# Substitutions in a minibinder against a Mucilaginibacter hydrolase domain

The binder covered a patch of helices and loops on a 3-keto-disaccharide hydrolase domain-containing protein from Mucilaginibacter, where aromatic rings and prolines lay among charged side chains. All structures and binding outcomes here were computed, with no experimental affinity data behind them.

Target sequence: MKSKIFISTTILVFLFGSTNAFSQQHVVSYDLSKLLSAHLLSISNREATVLPGHEKNGIMLSAKDDDGVAWINGITFTNGIIELDIRGKNVDQQSFLGVAFHLVDAKTLDAVYFRPFNFLSADSVHRIHMVQYVSHPQYPWFVLRDKFNAQYEKEITSPPDPNQWFHVRIEVQYPQITVFINGRKTPCLSVKQLNDRKSGKLGLWVGNGSGGAFANLKVTFLK

Starting binder, 88 residues: MKELNEKIDEAVEWFKKVYEEESERKKRRTGSGEKLTRSEARKLFVKFVDKKIEEFGITEPADEKYFRESLFEKSMKALFPDVKNFDY

In silico complex, binder last:
């Protein structure tokens, strides 16, 4: 049954120590490979496969022209914390990957994504483009770069290895979006959302000519 | 989609003309023989693209995304054919 509630299959990660002493929280850990095989992801403009050897119980999105997205059926994300592991590659302009949220459809969404091919760049101009926020359709990267130079993208200090997994944590308290990697206390990006979409679908996002690997998705849902 | 692609192709030709006109203004202003750079062309594109979207009556979000991004890609490739990718 495609409409089965899958929350019960992810309760195992509940012990990761989420605390809800201050607010009502609901924490769900998603096994992406199970979501994929149960047909609980809606996939646009990509093909998704389970990672070889069931690595991390994660999935891979293929590379294609234009961006692509895979979102989780049957959930609504408003405010909260999105955590996952992602792995790109150090191949110039072929590794744009991250998270879409407050998503209406494949073309109407907010996203936070990374450009791992810039993590080791010797060019200071390229280094300021490591992590990016976009708001589609009105604010793609080239609009933000011109109208709001360096406000919606940033260099990551001591960036991760572009060919290895790294952990991403995105805190959303509309309109504030704050991004952290690898358990760091200092955010690598802090922006305000560029629209009035306060809730919507949640998924994985990849950019033009790019795919990538995703695993260990954990979402803290706040009202 | 065919109609939207035709609007995009029309807008590419329009933007090429705007680029050439602004490049000639730059040459006269600066006294140099240099046309607009890639960054200056991007700035020019962003300045006018929303007006083109309105002019062509593009209201659906998916069509708007496709139009804005395809027009950007095609226009920049037409002006700077040796550039492999404009996103970096």
């Amino acid at each position: 049954m495609k409409s089965k509630i899958f929350i019960s299959t992810t309760i195992l990660v509940f012990l990761f120590g989420s605390t809800n002493a201050f607010s009502q929280q609901h924490v769900v850990s998603y096994d992406l490979s199970k979501l994929l095989s149960a047909h609980l992801l809606s996939i646009s403009n990509r093909e998704a496969t389970v990672l070889p050897g069931h690595e991390k119980n994660g999935i891979m999105l293929s590379a294609k022209d234009d961006d692509g997205v895979a979102w989780i059926n049957g959930i609504t994300f408003t405010n909260g914390i999105i955590e996952l592991d992602i792995r790109g590659k150090n191949v110039d302009q072929q590794s744009f990957l991250g998270v879409a949220f407050h998503l209406v459809d494949a073309k109407t969404l907010d996203a936070v994504y990374f450009r791992p091919f810039n993590f080791l760049s010797a060019d200071s101009v390229h280094r300021i483009h490591m992590v990016q926020y976009v708001s589609h359709p009105q604010y793609p990267w080239f609009v933000l770069r011109d109208k709001f130079n360096a406000q919606y993208e940033k260099e990551i200090t001591s960036p991760p290895d572009p060919n290895q997994w790294f952990h991403v944590r995105i805190e959303v308290q509309y309109p504030q979006i704050t991004v952290f990697i690898n358990g760091r206390k200092t955010p690598c990006l802090s922006v305000k959302q560029l629209n009035d979409r306060k809730s919507g679908k949640l998924g994985l996002w990849v950019g033009n000519g790019s795919g990538g690997a995703f695993a260990n998705l954990k979402v803290t849902f706040l009202k | 989609m065919k109609e939207l692609n035709e609007k995009i192709d029309e807008a590419v030709e329009w933007f090429k003309k705007v680029y050439e006109e602004e490049s000639e203004r730059k040459k006269r202003r600066t006294g140099s023989g240099e046309k607009l750079t890639r960054s200056e062309a991007r700035k020019l594109f962003v300045k006018f693209v929303d007006k083109k979207i309105e002019e062509f009556g593009i209201t659906e979000p998916a069509d708007e995304k496709y139009f804005r991004e395809s027009l950007f890609e095609k226009s920049m490739k037409a002006l700077f054919p040796d550039v492999k990718n404009f996103d970096y």

The binder's second and third helices gathered around target F142, while its C-terminal loop reached target Q93, R115, W141 and R145. Each step began from the best design so far, and substitutions were carried forward only if predicted binding improved.

## Step 1: E to K at position 64

Introduced into the binder, E to K at position 64 lowered the predicted affinity. E64, in the third helix, had rested against target P137, whereas lysine made no steady contact. Losing that packing may have contributed, as may the reversed charge.

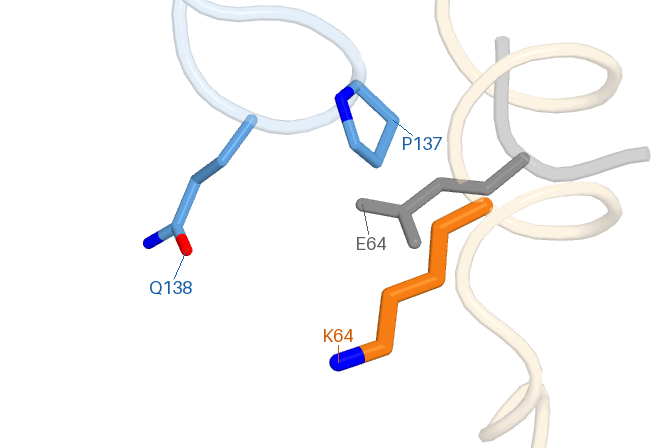
E to K at position 64 near target P137 and Q138, with the old side chain gray, the new one orange and target residues blue. Dashes in these pictures mark polar contacts in a single prediction; the description keeps to bonds found in a majority of the models.

## Step 2: F to I at position 72

The computed change in binding for F to I at position 72 was a large decrease. F72, in the third helix, had lain against target W141 and F142, and the variant could not be placed reliably. A shorter, branched side chain probably could not replace a flat ring against these aromatics.

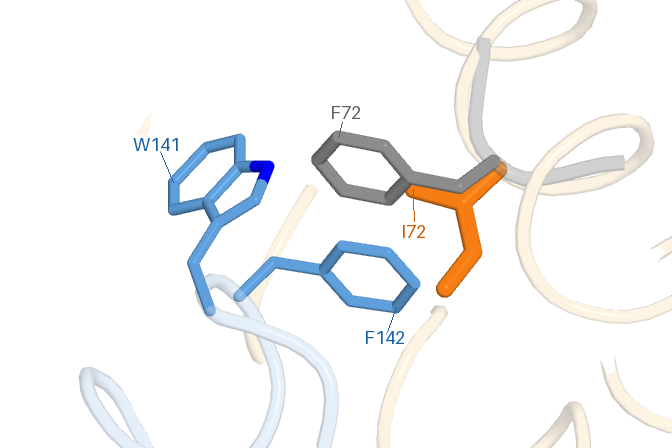
F to I at position 72, laid onto the earlier design's pose, with target W141 and F142.

## Step 3: N to E at position 85

Set against the best design so far, the variant with N to E at position 85 was predicted to bind far more weakly. N85, in the binder's terminal loop, had packed against target Q93 and hydrogen-bonded to it through its backbone. No dependable pose emerged, so perhaps the longer, charged glutamate unsettled the loop.

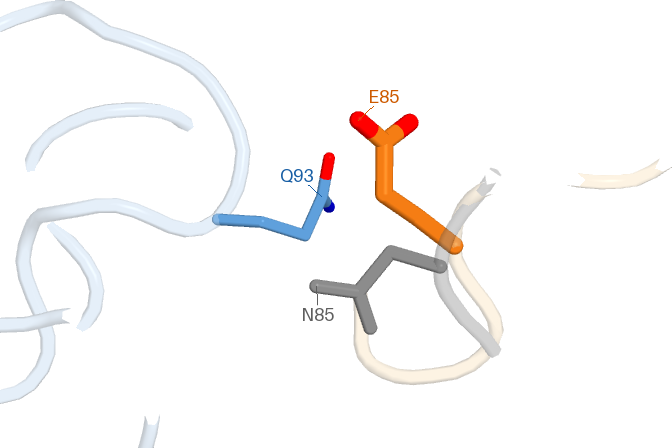
N to E at position 85 beside target Q93.

## Step 4: E to Y at position 69

With E to Y applied at position 69, predicted binding was enhanced, and the substitution was kept. E69, in the third helix, had touched target F142 but sat near the like-charged target D67. Tyrosine retained the F142 contact, packed against target P140 and hydrogen-bonded to target H136. Both the added contacts and the removal of repulsion plausibly helped.

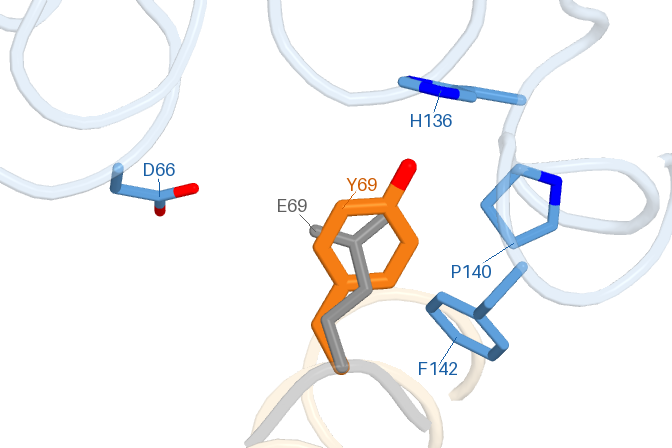
E to Y at position 69 with target D66, H136, P140 and F142.

## Step 5: K to Y at position 65 and R to M at position 68

Modelled with the target, the variant with K to Y at position 65 and R to M at position 68 seemed a much weaker binder. Both positions lay in the third helix. Y65 still touched target K107, H136 and P137 but lacked lysine's salt bridge to target D67. M68 gave up a hydrogen bond to the target P137 backbone and added packing on V143. Binder D87 also lost its hydrogen bond to target W141. This step could not apportion the loss.

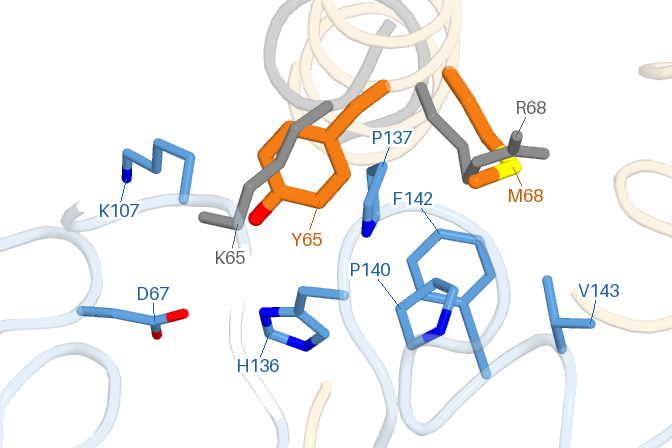
K to Y at position 65 and R to M at position 68 with target D67, K107, H136, P137, P140, F142 and V143.

## Step 6: F to Y at position 72

Once introduced, F to Y at position 72 severely compromised the predicted affinity. No credible pose remained in place of F72's packing against target W141 and F142. Tyrosine adds only a hydroxyl, which suggested little room or no polar partner at the ring's tip.

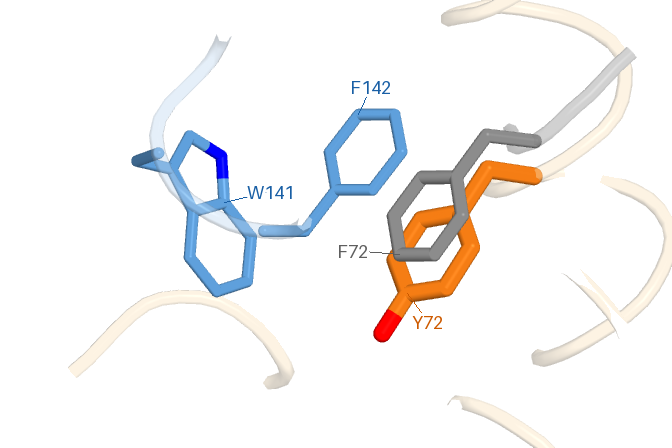
F to Y at position 72 with target W141 and F142.

## Step 7: E to L at position 64 and Y to D at position 88

The computed change in binding for E to L at position 64 with Y to D at position 88 was an increase, and both were carried forward. E64 had by now only grazed target P137 and Q138, whereas leucine settled against P137. The terminal Y88 had packed against target H126 and H129, with a backbone hydrogen bond to R145. Aspartate formed a salt bridge with R145, a hydrogen bond to H126 and backbone hydrogen bonds to target N118 and H129. Either substitution, or both, could have produced the gain.

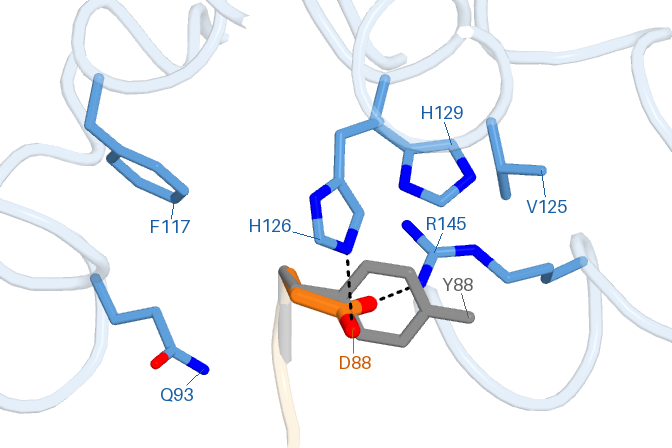
Y to D at position 88 with target Q93, F117, V125, H126, H129 and R145.

## Step 8: K to R at position 65 and F to I at position 72

Against the best design so far, the variant with K to R at position 65 and F to I at position 72 was far inferior in predicted binding. Its placement was uncertain. Arginine preserved the charge that had paired with target D67, but isoleucine at 72 had already been very costly alone, so little could be learned about arginine.

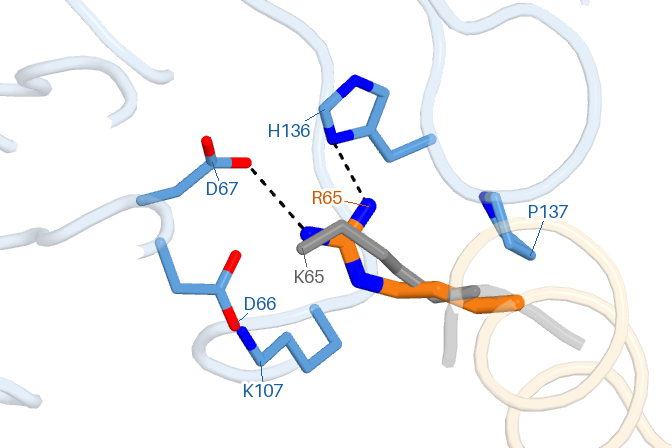
K to R at position 65 with target D66, D67, K107, H136 and P137.

## Step 9: K to M at position 65

With K to M applied at position 65, expected binding was reduced. Methionine retained the packing against target K107, H136 and P137 but lost the D67 salt bridge, and binder Y69 lost its hydrogen bond to H136. Lysine's charge seemed worth having despite the nearby positive K107.

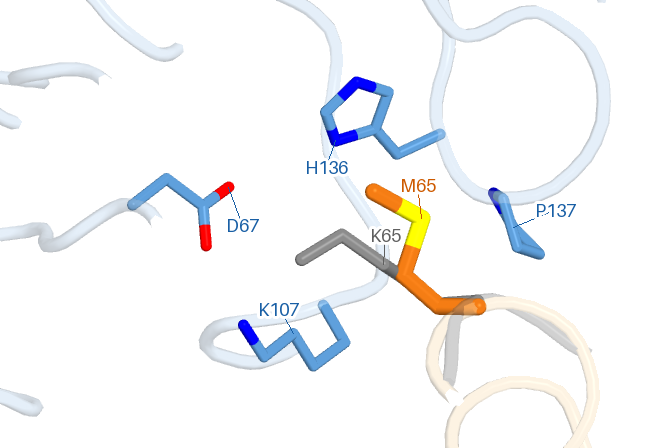
K to M at position 65 with target D67, K107, H136 and P137.

## Step 10: K to F at position 65

In the modelled complex, K to F at position 65 seemingly gave a far weaker binder. The ring touched the same three target residues, but the salt bridge and binder Y69's hydrogen bond again disappeared. Rigid bulk may explain the larger penalty than with methionine, though the contacts did not establish this.

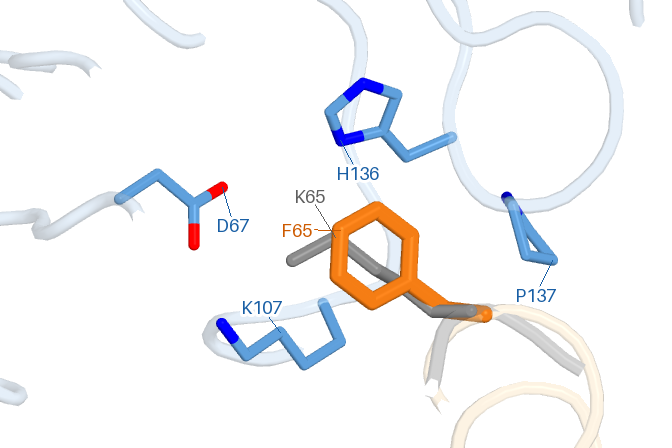
K to F at position 65 with target D67, K107, H136 and P137.

## Step 11: F to A at position 86 and D to E at position 88

Introduced together, F to A at position 86 and D to E at position 88 sharply lowered the predicted affinity. No reliable complex was obtained. F86 had only brushed target Q93 and W141 but may have shaped the binder's loop, while the longer glutamate may have disturbed the bonds around target R145. Neither effect was isolated.

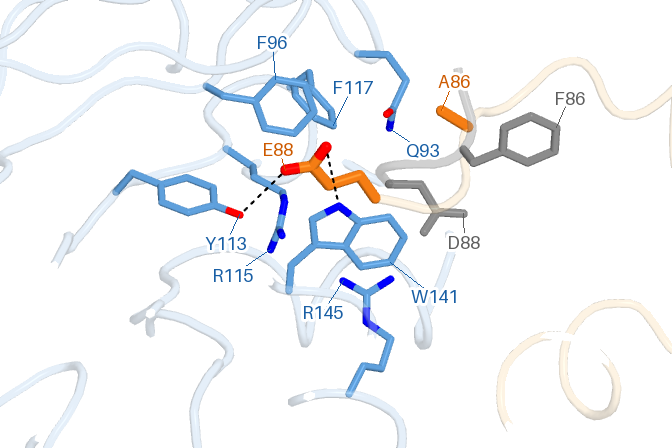
F to A at position 86 and D to E at position 88 with target Q93, F96, Y113, R115, F117, W141 and R145.

## Step 12: K to Y at position 43

The computed change in binding for K to Y at position 43 was a decrease. K43, in the second helix, had lain against target D146, which tyrosine scarcely reached. Binder V46 also lost contact with target D146 and K147. A flexible, positive side chain apparently suited this acidic neighbor better.

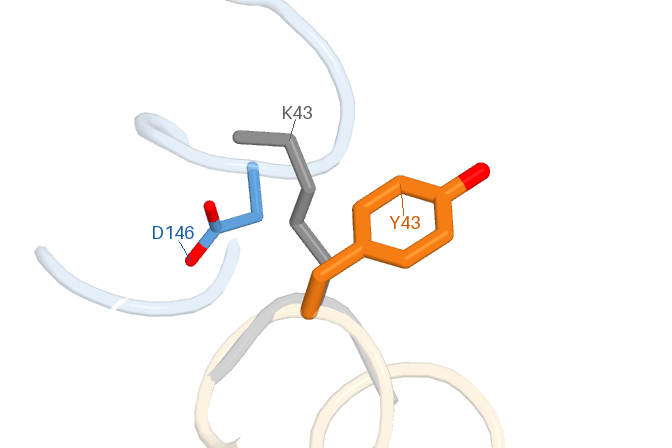
K to Y at position 43 beside target D146.

## Step 13: K to E at position 43 and F to N at position 86

Compared with the best design so far, the variant with K to E at position 43 and F to N at position 86 had far poorer predicted binding. Its pose was unresolved. Glutamate could have repelled target D146, and asparagine removed the loop's aromatic ring, but their effects could not be separated.

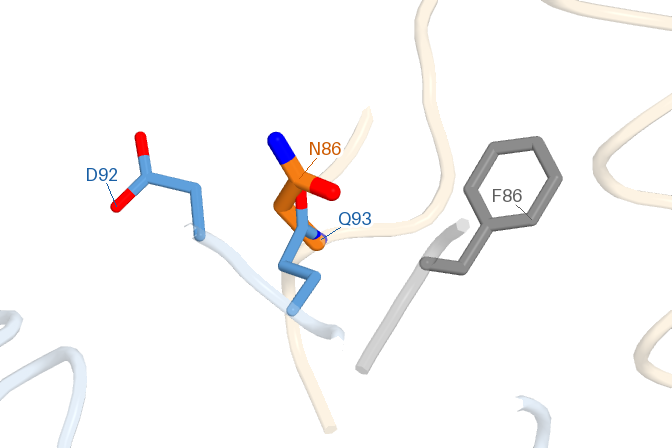
F to N at position 86, laid onto the earlier design's pose, with target D92 and Q93.

## Step 14: K to E at position 65 and F to M at position 72

With K to E at position 65 and F to M at position 72 applied, expected binding was greatly reduced. The binder found no convincing placement. An acid replaced the partner of target D67, and a flexible chain replaced the ring against target W141 and F142. Either might have been enough.

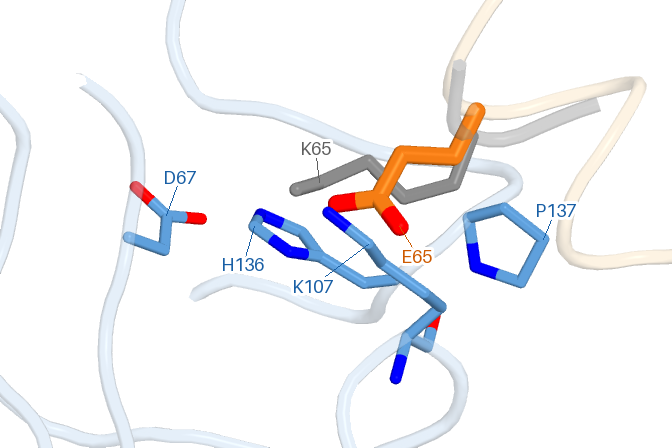
K to E at position 65 with target D67, K107, H136 and P137.

## Step 15: N to L at position 85 and D to Y at position 88

Modelled with the target, the variant with N to L at position 85 and D to Y at position 88 appeared a much weaker binder, with no trustworthy pose. Leucine lacked the amide that by now bonded to the target Q93 backbone, and tyrosine lacked the charge for target R145. Earlier designs had accommodated Y88, which cast suspicion on leucine without proving it responsible.

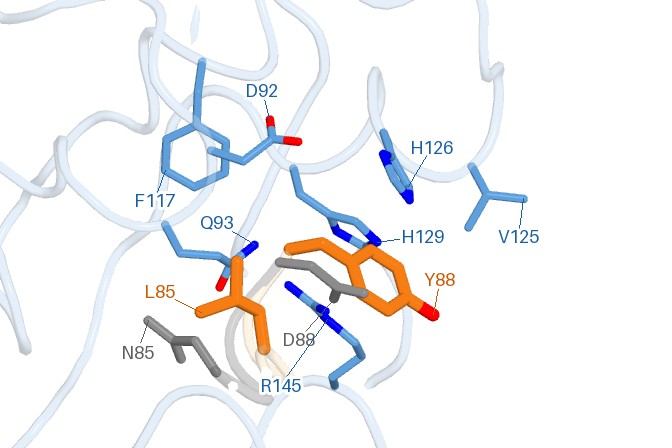
N to L at position 85 and D to Y at position 88 with target D92, Q93, F117, V125, H126, H129 and R145.

## Step 16: K to E at position 65 and F to I at position 72

Introducing K to E at position 65 with F to I at position 72 cut the predicted affinity steeply. The pose was again undetermined. Repulsion from target D67 was plausible, but isoleucine's poor fit against target W141 and F142 could have sufficed.

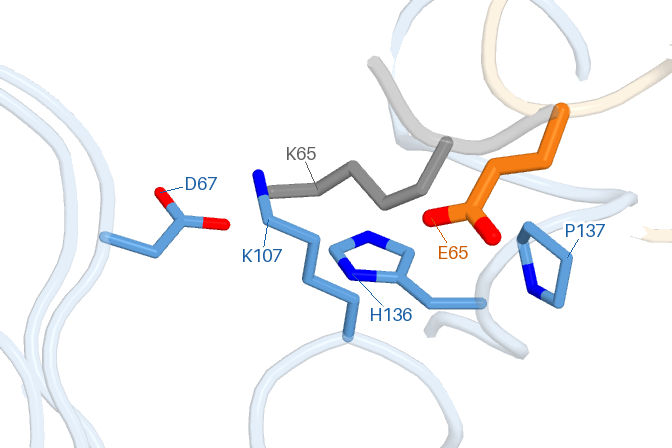
K to E at position 65 near target D67, K107, H136 and P137.

## Step 17: D to I at position 88

The computed change in binding for D to I at position 88 was a decrease. Isoleucine packed against target Q93 and H126 and bonded to R145 through its backbone, but lost the salt bridge and the hydrogen bonds to target N118, H126 and H129. This suggested that aspartate's polar network was worth more than nonpolar packing here.

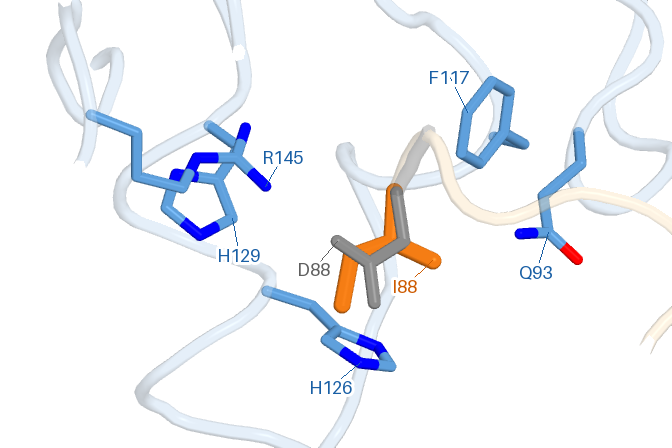
D to I at position 88 with target Q93, F117, H126, H129 and R145.

## Step 18: R to M at position 68

Set against the best design so far, the variant with R to M at position 68 was superior in predicted binding and was kept. Arginine had hydrogen-bonded to the target P137 backbone and touched Q138 and P140. Methionine lost that bond but packed against target P140 and F142, a nonpolar surface that probably suited it better. This pointed to Y65 as the likelier liability in step 5, although the background had since changed.

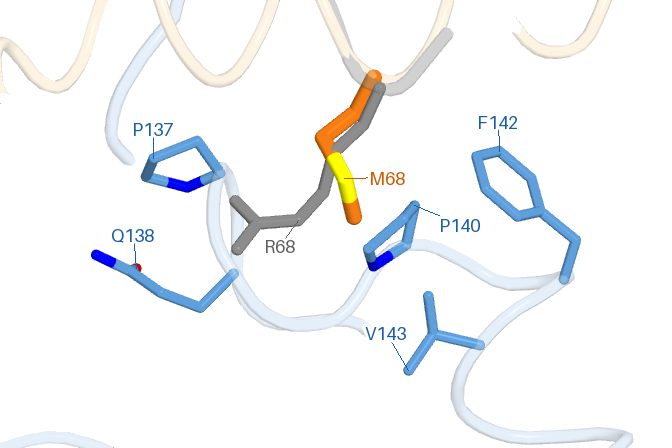
R to M at position 68 with target P137, Q138, P140, F142 and V143.

## The final design

The best design overall carried L64, M68, Y69 and D88. It was predicted to bind far better than the start, with a confidently modelled interface.

Final sequence: MKELNEKIDEAVEWFKKVYEEESERKKRRTGSGEKLTRSEARKLFVKFVDKKIEEFGITEPADLKYFMYSLFEKSMKALFPDVKNFDD

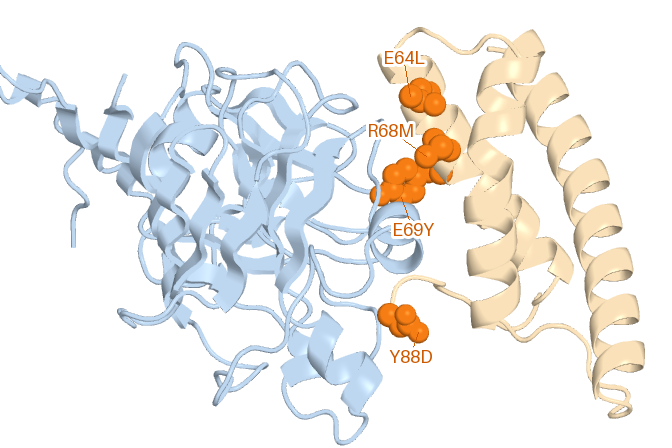
The whole final complex, with the target pale blue, the binder pale orange and side chains that differ from the start as orange spheres.

## What the target wanted from a binder

The predictions favored nonpolar and aromatic packing over target P140, W141 and F142: phenylalanine at binder position 72, methionine at 68 and tyrosine at 69, whose hydroxyl could also reach target H136. Leucine at 64 fitted against target P137 but was never tested alone. Binder F45 and V46, never varied, also covered F142.

Around this core, the predictions favored complementary charges, with binder K65 facing target D67, K43 facing D146 and D88 facing R145. The untested binder D50 and D87 paired with target K147 and R115. A small amide at binder position 85 suited target Q93.

The substitutions to avoid, on these predictions, were isoleucine or tyrosine at 72, uncharged replacements at 65, lysine at 64, tyrosine at 43, glutamate at 85 and isoleucine at 88. Binder F86 also seemed safer left alone, although it was only ever changed alongside another residue.